Researcher: The site on this bacterial STAS/SEC14 domain-containing protein mixes greasy helical surface with charged side chains. How does a minibinder cover the one while accommodating the other?

The target is: MPYKLSIEENGHGIVITLSGLVKGEEIFRLNEQFMSDESYPQWRYQIWDFSNIADIDVTFDQLRSYAIQDSIASRINPNQRIAIIPRKKSQGGLDSIFHVYEEVWGGYESKSFRDVDAARQWAQSGQKKHSQET

The starting binder is: QKKSSSESKYERAARSVKKQFSKIVRRFEDRLEEARKAGDKAKVRKLIREAMKEMEDVFDDFEKLEKKQ

Folding the sequences together gives this model.
């Protein structure tokens, strides 16, 4: 699975641009890689850009697994938003199902957008520190 | 937003699963933090996979009960 990782907002914003055939196991491994990164506690949002992928092969069980990963991740870093830019030719539904799993099991706010600029605006507008409110 | 005056069956089950998830994560937290501080990325990934396995088993058990009802 080819991907490009772009770091912005002084290390707080992460944009993941995916291409080619995306398989659910590859997303799972990428999430594991992120959670093991030393800088992960500093991240405040992730934007997953699927808009130009060739195809996607992800099951509903895998979407649930990503949300469960996020329940662990939120103990490491409680202050993230997850934005998804779905594949343009997709009928939709996979991202909607993920958002439901994320709300119920995960721990991060998550939402879909048409483009990266809209996603970034949303991700930055809600930056707050739940555990560190003063 | 389908709220009633009483909590739905799904909402009760989800809360129970979330409580079990919290118990699982608490058992892994100290080891995860130790591995992250040591920079041991392989151990971090292994610990995440172990916690995930336990959480998936909790969810699978919940799903089986839903089907039998």
């Amino acid at each position: 699975m080819p991907y490009k990782l772009s770091i912005e907002e002084n290390g707080h914003g992460i944009v993941i641009t995916l291409s080619g055939l995306v398989k659910g196991e590859e997303i799972f491994r990428l999430n594991e890689q992120f959670m093991s990164d030393e800088s992960y506690p500093q991240w405040r949002y992730q934007i997953w850009d699927f808009s130009n992928i060739a195809d996607i092969d992800v099951t509903f069980d895998q979407l649930r697994s990503y949300a469960i990963q996020d329940s662990i991740a939120s103990r490491i870093n409680p202050n993230q938003r997850i934005a998804i830019i779905p594949r343009k030719k997709s009928q939709g539904g996979l991202d909607s199902i993920f958002h439901v799993y994320e709300e119920v099991w995960g721990g991060y706010e998550s939402k879909s957008f048409r483009d990266v600029d809209a996603a970034r605006q949303w991700a930055q507008s809600g930056q707050k520190k739940h555990s560190q409110e003063t | 937003q389908k709220k009633s005056s009483s909590e739905s069956k799904y909402e009760r089950a989800a809360r129970s699963v979330k409580k079990q998830f919290s118990k699982i994560v608490r058992r892994f937290e100290d080891r995860l933090e130790e591995a992250r501080k040591a920079g041991d990325k392989a151990k971090v990934r292994k610990l995440i996979r172990e916690a995930m396995k336990e959480m998936e088993d909790v969810f699978d058990d919940f799903e089986k009960l839903e089907k039998k009802q």

Modeller: With a pair of helices laid across it. All structures and binding effects here are inferred by computation, not observed.

Researcher: Binder R36 rests on target P41 and I76, V44 on S36, and L32 grazes I72. Do L32->Y, R36->W and V44->L together cost us binding?

Modeller: Yes, the predicted loss is large. No reliable pose emerges, so the added bulk is only a suspect. The start remains the parent, the best design so far.

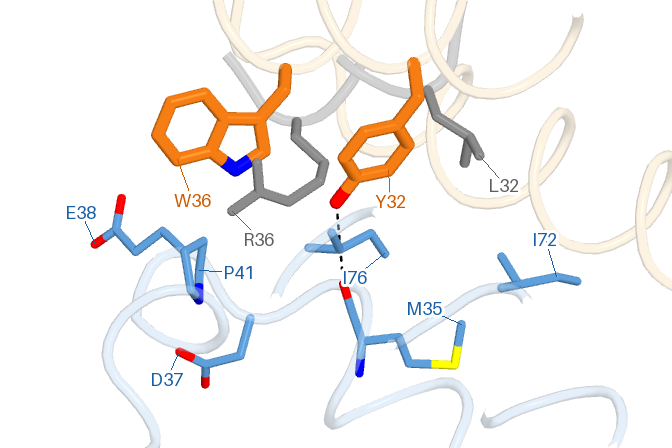
R36->W and L32->Y near target P41, I72 and I76, with old side chains gray, new ones orange and target residues blue. In every panel, a dashed line is a polar contact in that particular model; the text goes by what most predictions agree on, which may be fewer bonds.

Researcher: Consider F21->Y with V44->S. Binder F21 lies against target I68 and W105, and V44 against S36. Does binding rise, fall or hold?

Modeller: It is predicted to fall. The placement is uncertain, neither replacement can be blamed alone, and the parent stays.

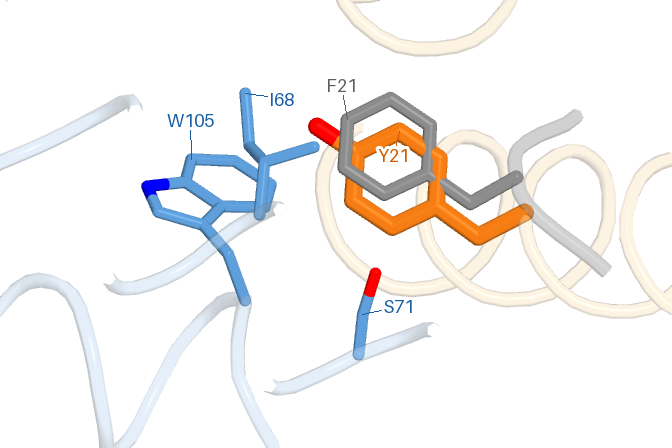
F21->Y beside target I68, S71 and W105.

Researcher: Binder K41 also touches target S36. Would K41->R hurt the grip?

Modeller: Yes, it weakens predicted binding despite preserving the charge. With no trustworthy pose to explain why, we keep lysine.

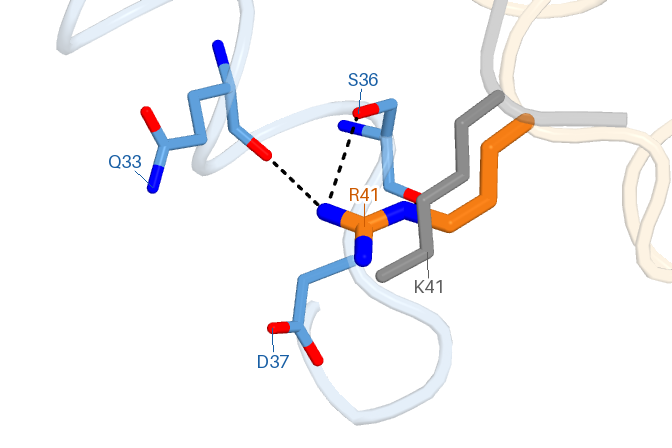
K41->R near target Q33, S36 and D37.

Researcher: Binder E56 hydrogen-bonds to target S65. With E56->W and V44->T, beside target S36, would binding get stronger?

Modeller: No, it is expected to weaken, so both are dropped. Tryptophan may fit that polar spot poorly, but no dependable pose confirms it.

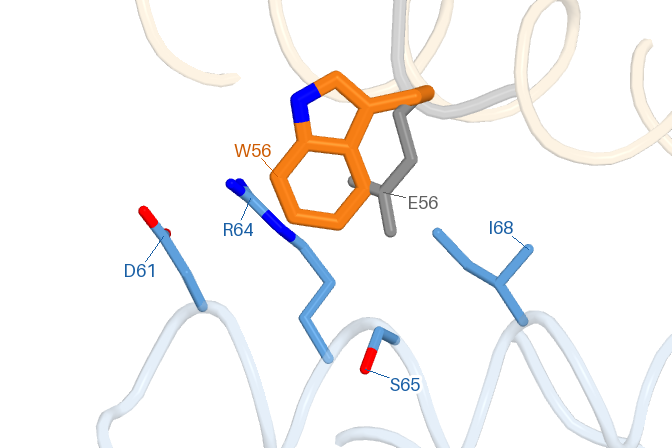
E56->W among target D61, R64, S65 and I68.

Researcher: Evaluate E29->M. The binder's glutamate forms a salt bridge with target R75.

Modeller: Predicted affinity increases, making this the parent. Methionine packs against R75, though binder A14 loses touch with W105. Arginine has a hydrocarbon stem, and covering it may be worth more than an exposed ion pair.

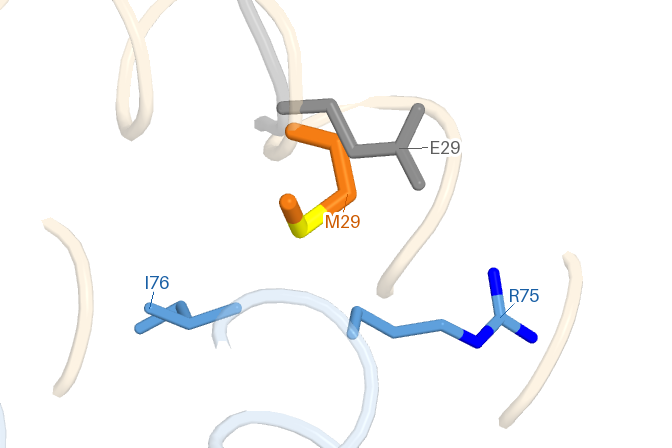
E29->M beside target R75 and I76.

Researcher: Tell me if K9->Q, M52->V and F59->V compromise binding. Binder K9 has no steady partner, M52 spans target F28, S65, I68, Q69 and I72, and F59 meets R64 and W105.

Modeller: They don't; predicted binding strengthens, and all carry forward. Q9 remains free, V52 keeps F28, Q69 and I72, and V59 keeps both partners. Binder F21 gains S71 and S22 bonds to R75, while E56 loses a salt bridge to R64. Smaller side chains may let the helices settle differently, but the credit cannot be divided.

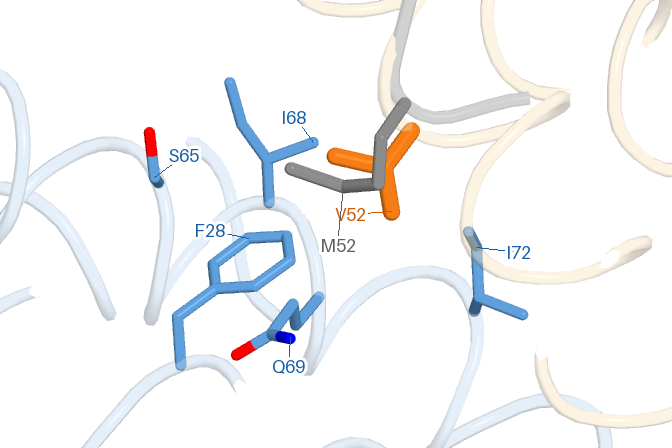
M52->V with target F28, S65, I68, Q69 and I72.

Researcher: Binder F21 now touches target S71 and W105, loop residue G39 has no partner, and R45 meets E32 and hydrogen-bonds to S36. Do F21->I, G39->P and R45->E cost anything?

Modeller: Yes, much predicted binding is lost, so the parent stands. I21 retains only W105, and E45 only packing on S36. Acid near target E32, the missing ring or a stiffened loop could each contribute.

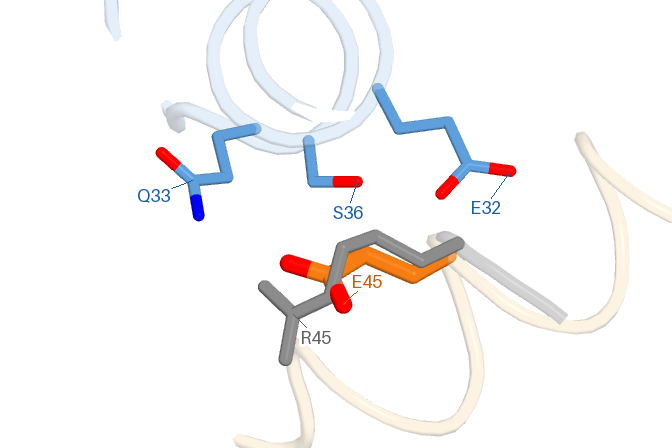
R45->E near target E32, Q33 and S36.

Researcher: Consider S22->W and I48->V. Binder S22 hydrogen-bonds to target R75, and I48 sits on M35. Which way does binding move?

Modeller: It is preserved in the prediction, and neither is adopted. W22 packs against R75, while V48 touches M35 and I72. The new packing may just offset what is given up.

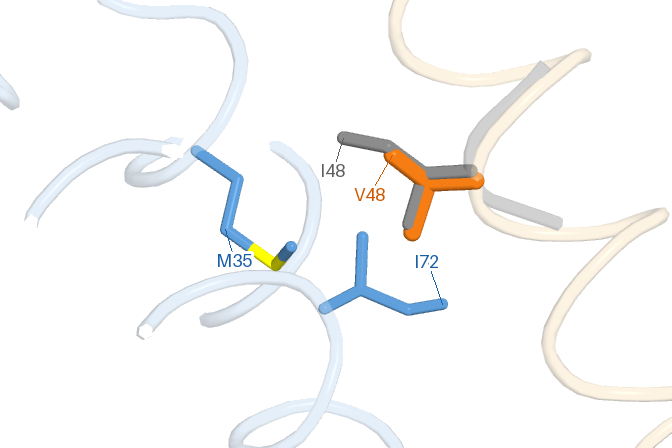
I48->V beside target M35 and I72.

Researcher: Would R45->Y with M55->I hurt the grip? Binder R45 engages target E32 and S36, and M55 covers I68 and I72.

Modeller: No, modelled binding holds steady, and the parent is unchanged. Y45 lies on E32 and Q33, and I55 keeps the same partners, although binder K18 loses its bond to V104's backbone. A positive charge at 45 seems dispensable.

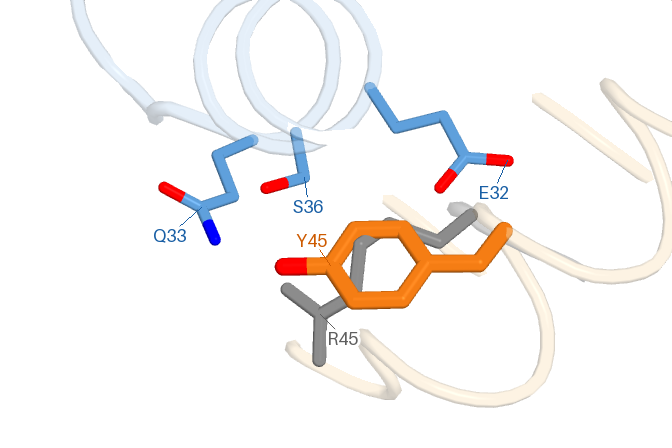
R45->Y near target E32, Q33 and S36.

Researcher: Binder E56 bonds to target S65, and E63 pairs with R64. Would carrying E56->D and E63->L strengthen binding?

Modeller: No, predicted binding weakens sharply, and both are discarded. D56 takes up a salt bridge with R64, which L63 hardly reaches, and binder F62 leaves W105. Moving the ion pair may shift the helix.

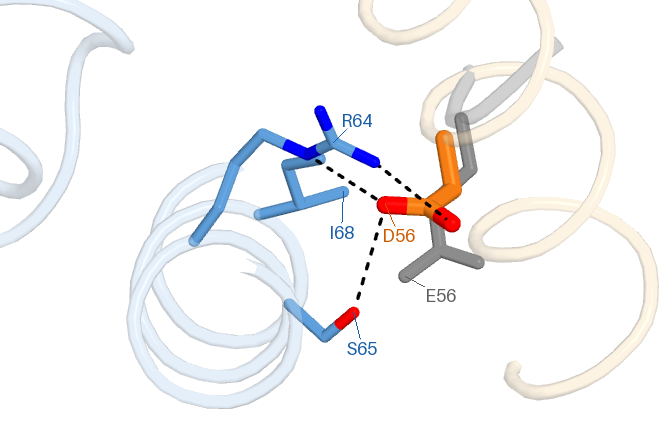
E56->D near target R64, S65 and I68.

Researcher: Evaluate R36->M. This binder arginine now hydrogen-bonds to the backbone of target M35 and D37 and leans on P41.

Modeller: Predicted affinity decreases steeply, so arginine stays. Methionine merely packs on I76. It cannot donate hydrogen bonds to backbone carbonyls, which probably explains the loss.

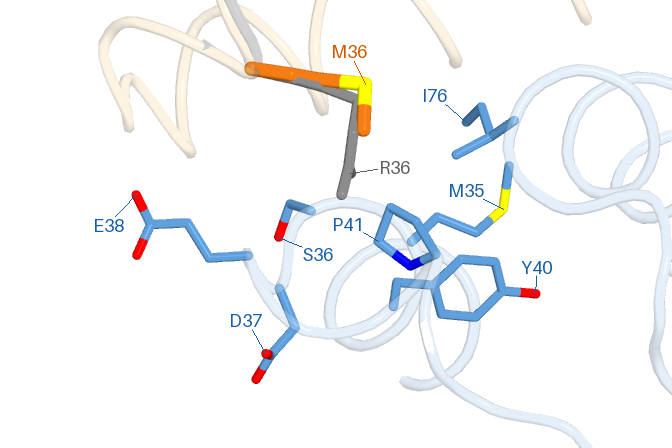
R36->M near target M35, D37, P41 and I76.

Researcher: Tell me if A14->L compromises binding. In the current parent, binder A14 touches target W105.

Modeller: It doesn't; predicted binding improves, giving a new parent. Leucine meets the same tryptophan and presumably covers more of its ring.

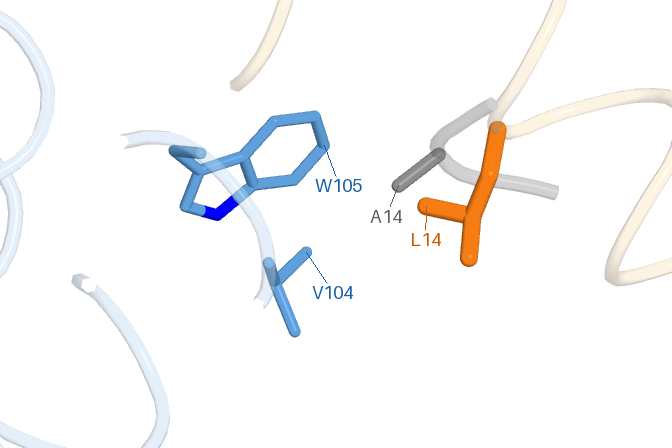
A14->L beside target V104 and W105.

Researcher: Do R36->P and A51->G cost us binding? Binder R36 holds the target backbone at M35 and D37, and A51 just brushes I72.

Modeller: Yes, the computed loss is severe, and we keep neither. P36 has no lasting contact, while G51 still skims I72. Besides the missing hydrogen bonds, both proline and glycine tend to destabilize helices.

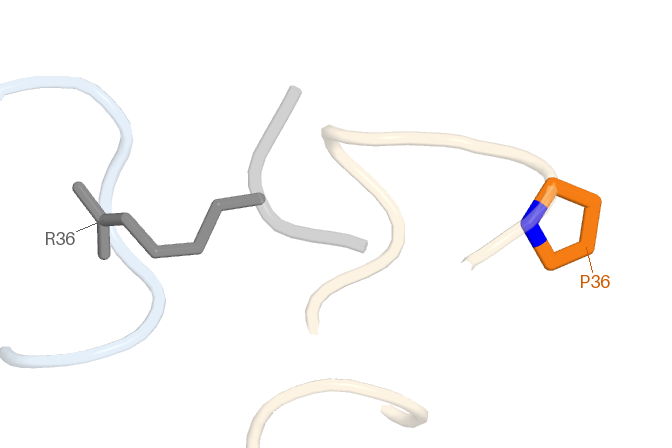
R36->P, with the old binder laid onto the new pose and no target residue close enough to draw.

Researcher: Consider V17->I and F62->I, where both binder residues lie against target W105. Is binding raised, lowered or preserved?

Modeller: Greatly lowered in the prediction, so the parent remains. I17 stays on W105, but I62 and L14 come off it, and K18 loses its backbone bond to V104. The cluster around the tryptophan seems sensitive to shape.

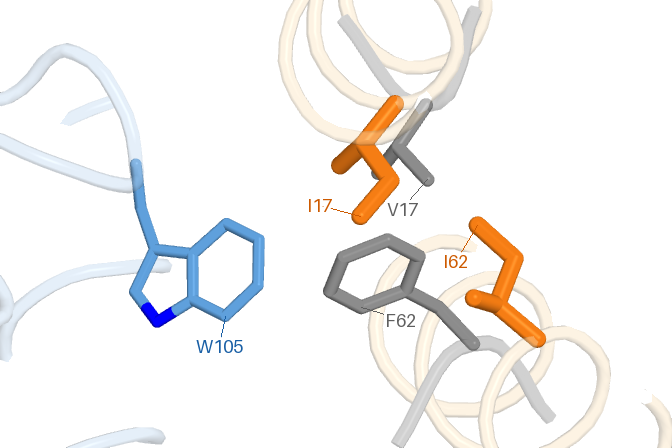
V17->I and F62->I around target W105.

Researcher: Would F21->Y with E56->S hurt the grip? Binder F21 touches target S71 and W105, and E56 bonds to S65.

Modeller: No, it is predicted to improve, and this becomes the parent. Y21 packs on I68, S71 and W105 and hydrogen-bonds to S71 and the backbone of W105, while S56 only grazes R64 and I68. The hydroxyl plausibly helps, but tyrosine fared worse alongside V44->S in the starting design, so context matters.

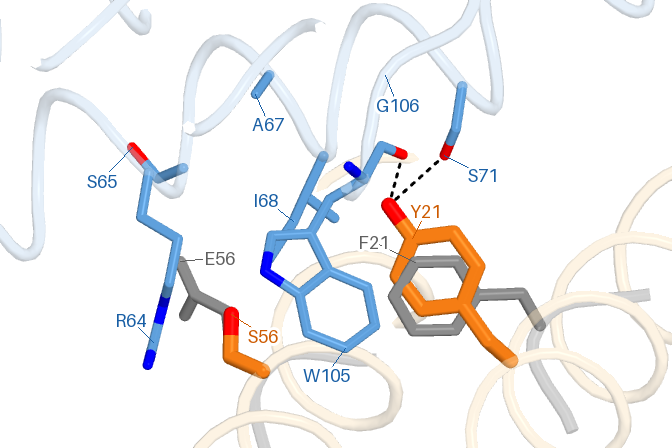
F21->Y and E56->S with target R64, S65, I68, S71 and W105.

Researcher: Binder R36 has its backbone bonds and touches target P41 and I76, while F62 rests on W105. With R36->L and F62->M, would binding get stronger?

Modeller: No, it is expected to be far weaker, and both are rejected. No credible pose appears, though the result fits the other variants that remove R36.

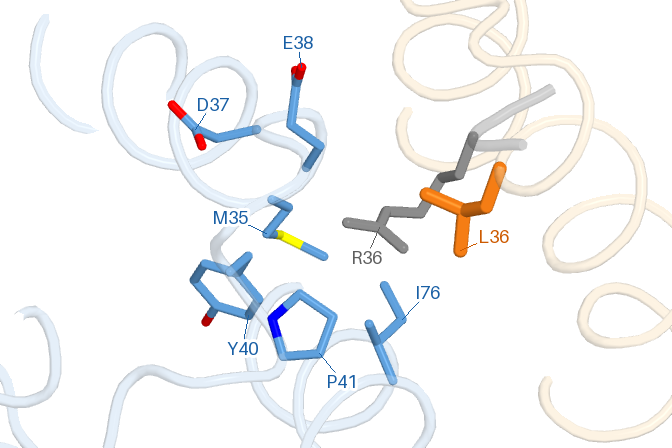
R36->L near target M35, D37, P41 and I76.

Researcher: Evaluate V25->K with K67->A. Binder V25 touches target R75, and K67 has no stable contact.

Modeller: Predicted affinity increases, and both carry forward. K25 stretches along S71, I72 and R75 and hydrogen-bonds to S71, which Y21 stops doing. A67 remains uninvolved. Lysine's reach may outweigh having a positive neighbor, though it is not tested alone.

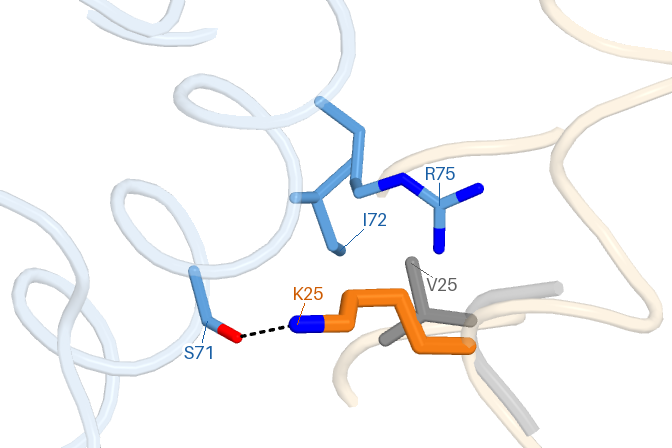
V25->K along target S71, I72 and R75.

Researcher: Tell me if S16->A compromises binding. Binder S16 has no steady target partner.

Modeller: No, predicted binding is intact but no better, so serine stays. Alanine makes no lasting contact either, which likely explains the indifference.

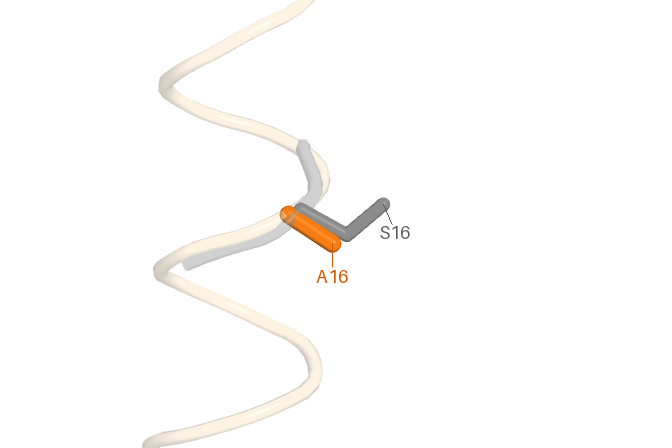
S16->A, with no target residue close enough to draw.

Researcher: Binder L32 packs against target I76. Does L32->I cost anything?

Modeller: No, computed binding holds, and we retain leucine. Isoleucine only skims I72 and I76, suggesting that close packing here matters little.

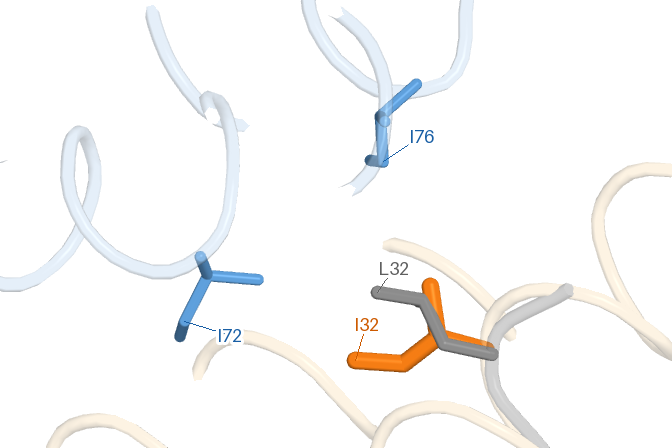
L32->I near target I72 and I76.

Researcher: Which design is best overall?

Modeller: The one carrying K9->Q, A14->L, F21->Y, V25->K, E29->M, M52->V, E56->S, F59->V and K67->A. It is predicted to bind far better than the start, with a confidently modelled interface.

Its sequence is: QKKSSSESQYERALRSVKKQYSKIKRRFMDRLEEARKAGDKAKVRKLIREAVKEMSDVVDDFEKLEAKQ

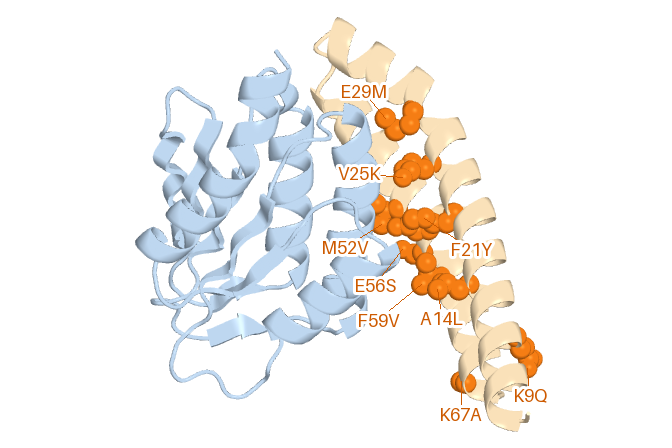
The final complex, target pale blue and binder pale orange, with side chains that differ from the start as orange spheres.

Researcher: So what does this target want from a binder?

Modeller: The predictions favor a hydrophobic collar around target W105, built from binder L14, V17, Y21, V59 and F62, with K18 and Y21 bonding to nearby backbone. They favor long side chains at 25 and 29 lying along target R75, and nonpolar ones at 48, 52 and 55 over M35, F28, I68 and I72. Polar anchors complete the interface: binder R36 on the backbone of M35 and D37, R49 on E32, and D60 and E63 on R64.

Above all, they argue against replacing R36, and K41 is better left alone too. Variants that lose F62 or E63, alter V44, or put isoleucine at 21 or an acid at 45 also fare worse, but those warnings are less certain because each comes bundled with other replacements.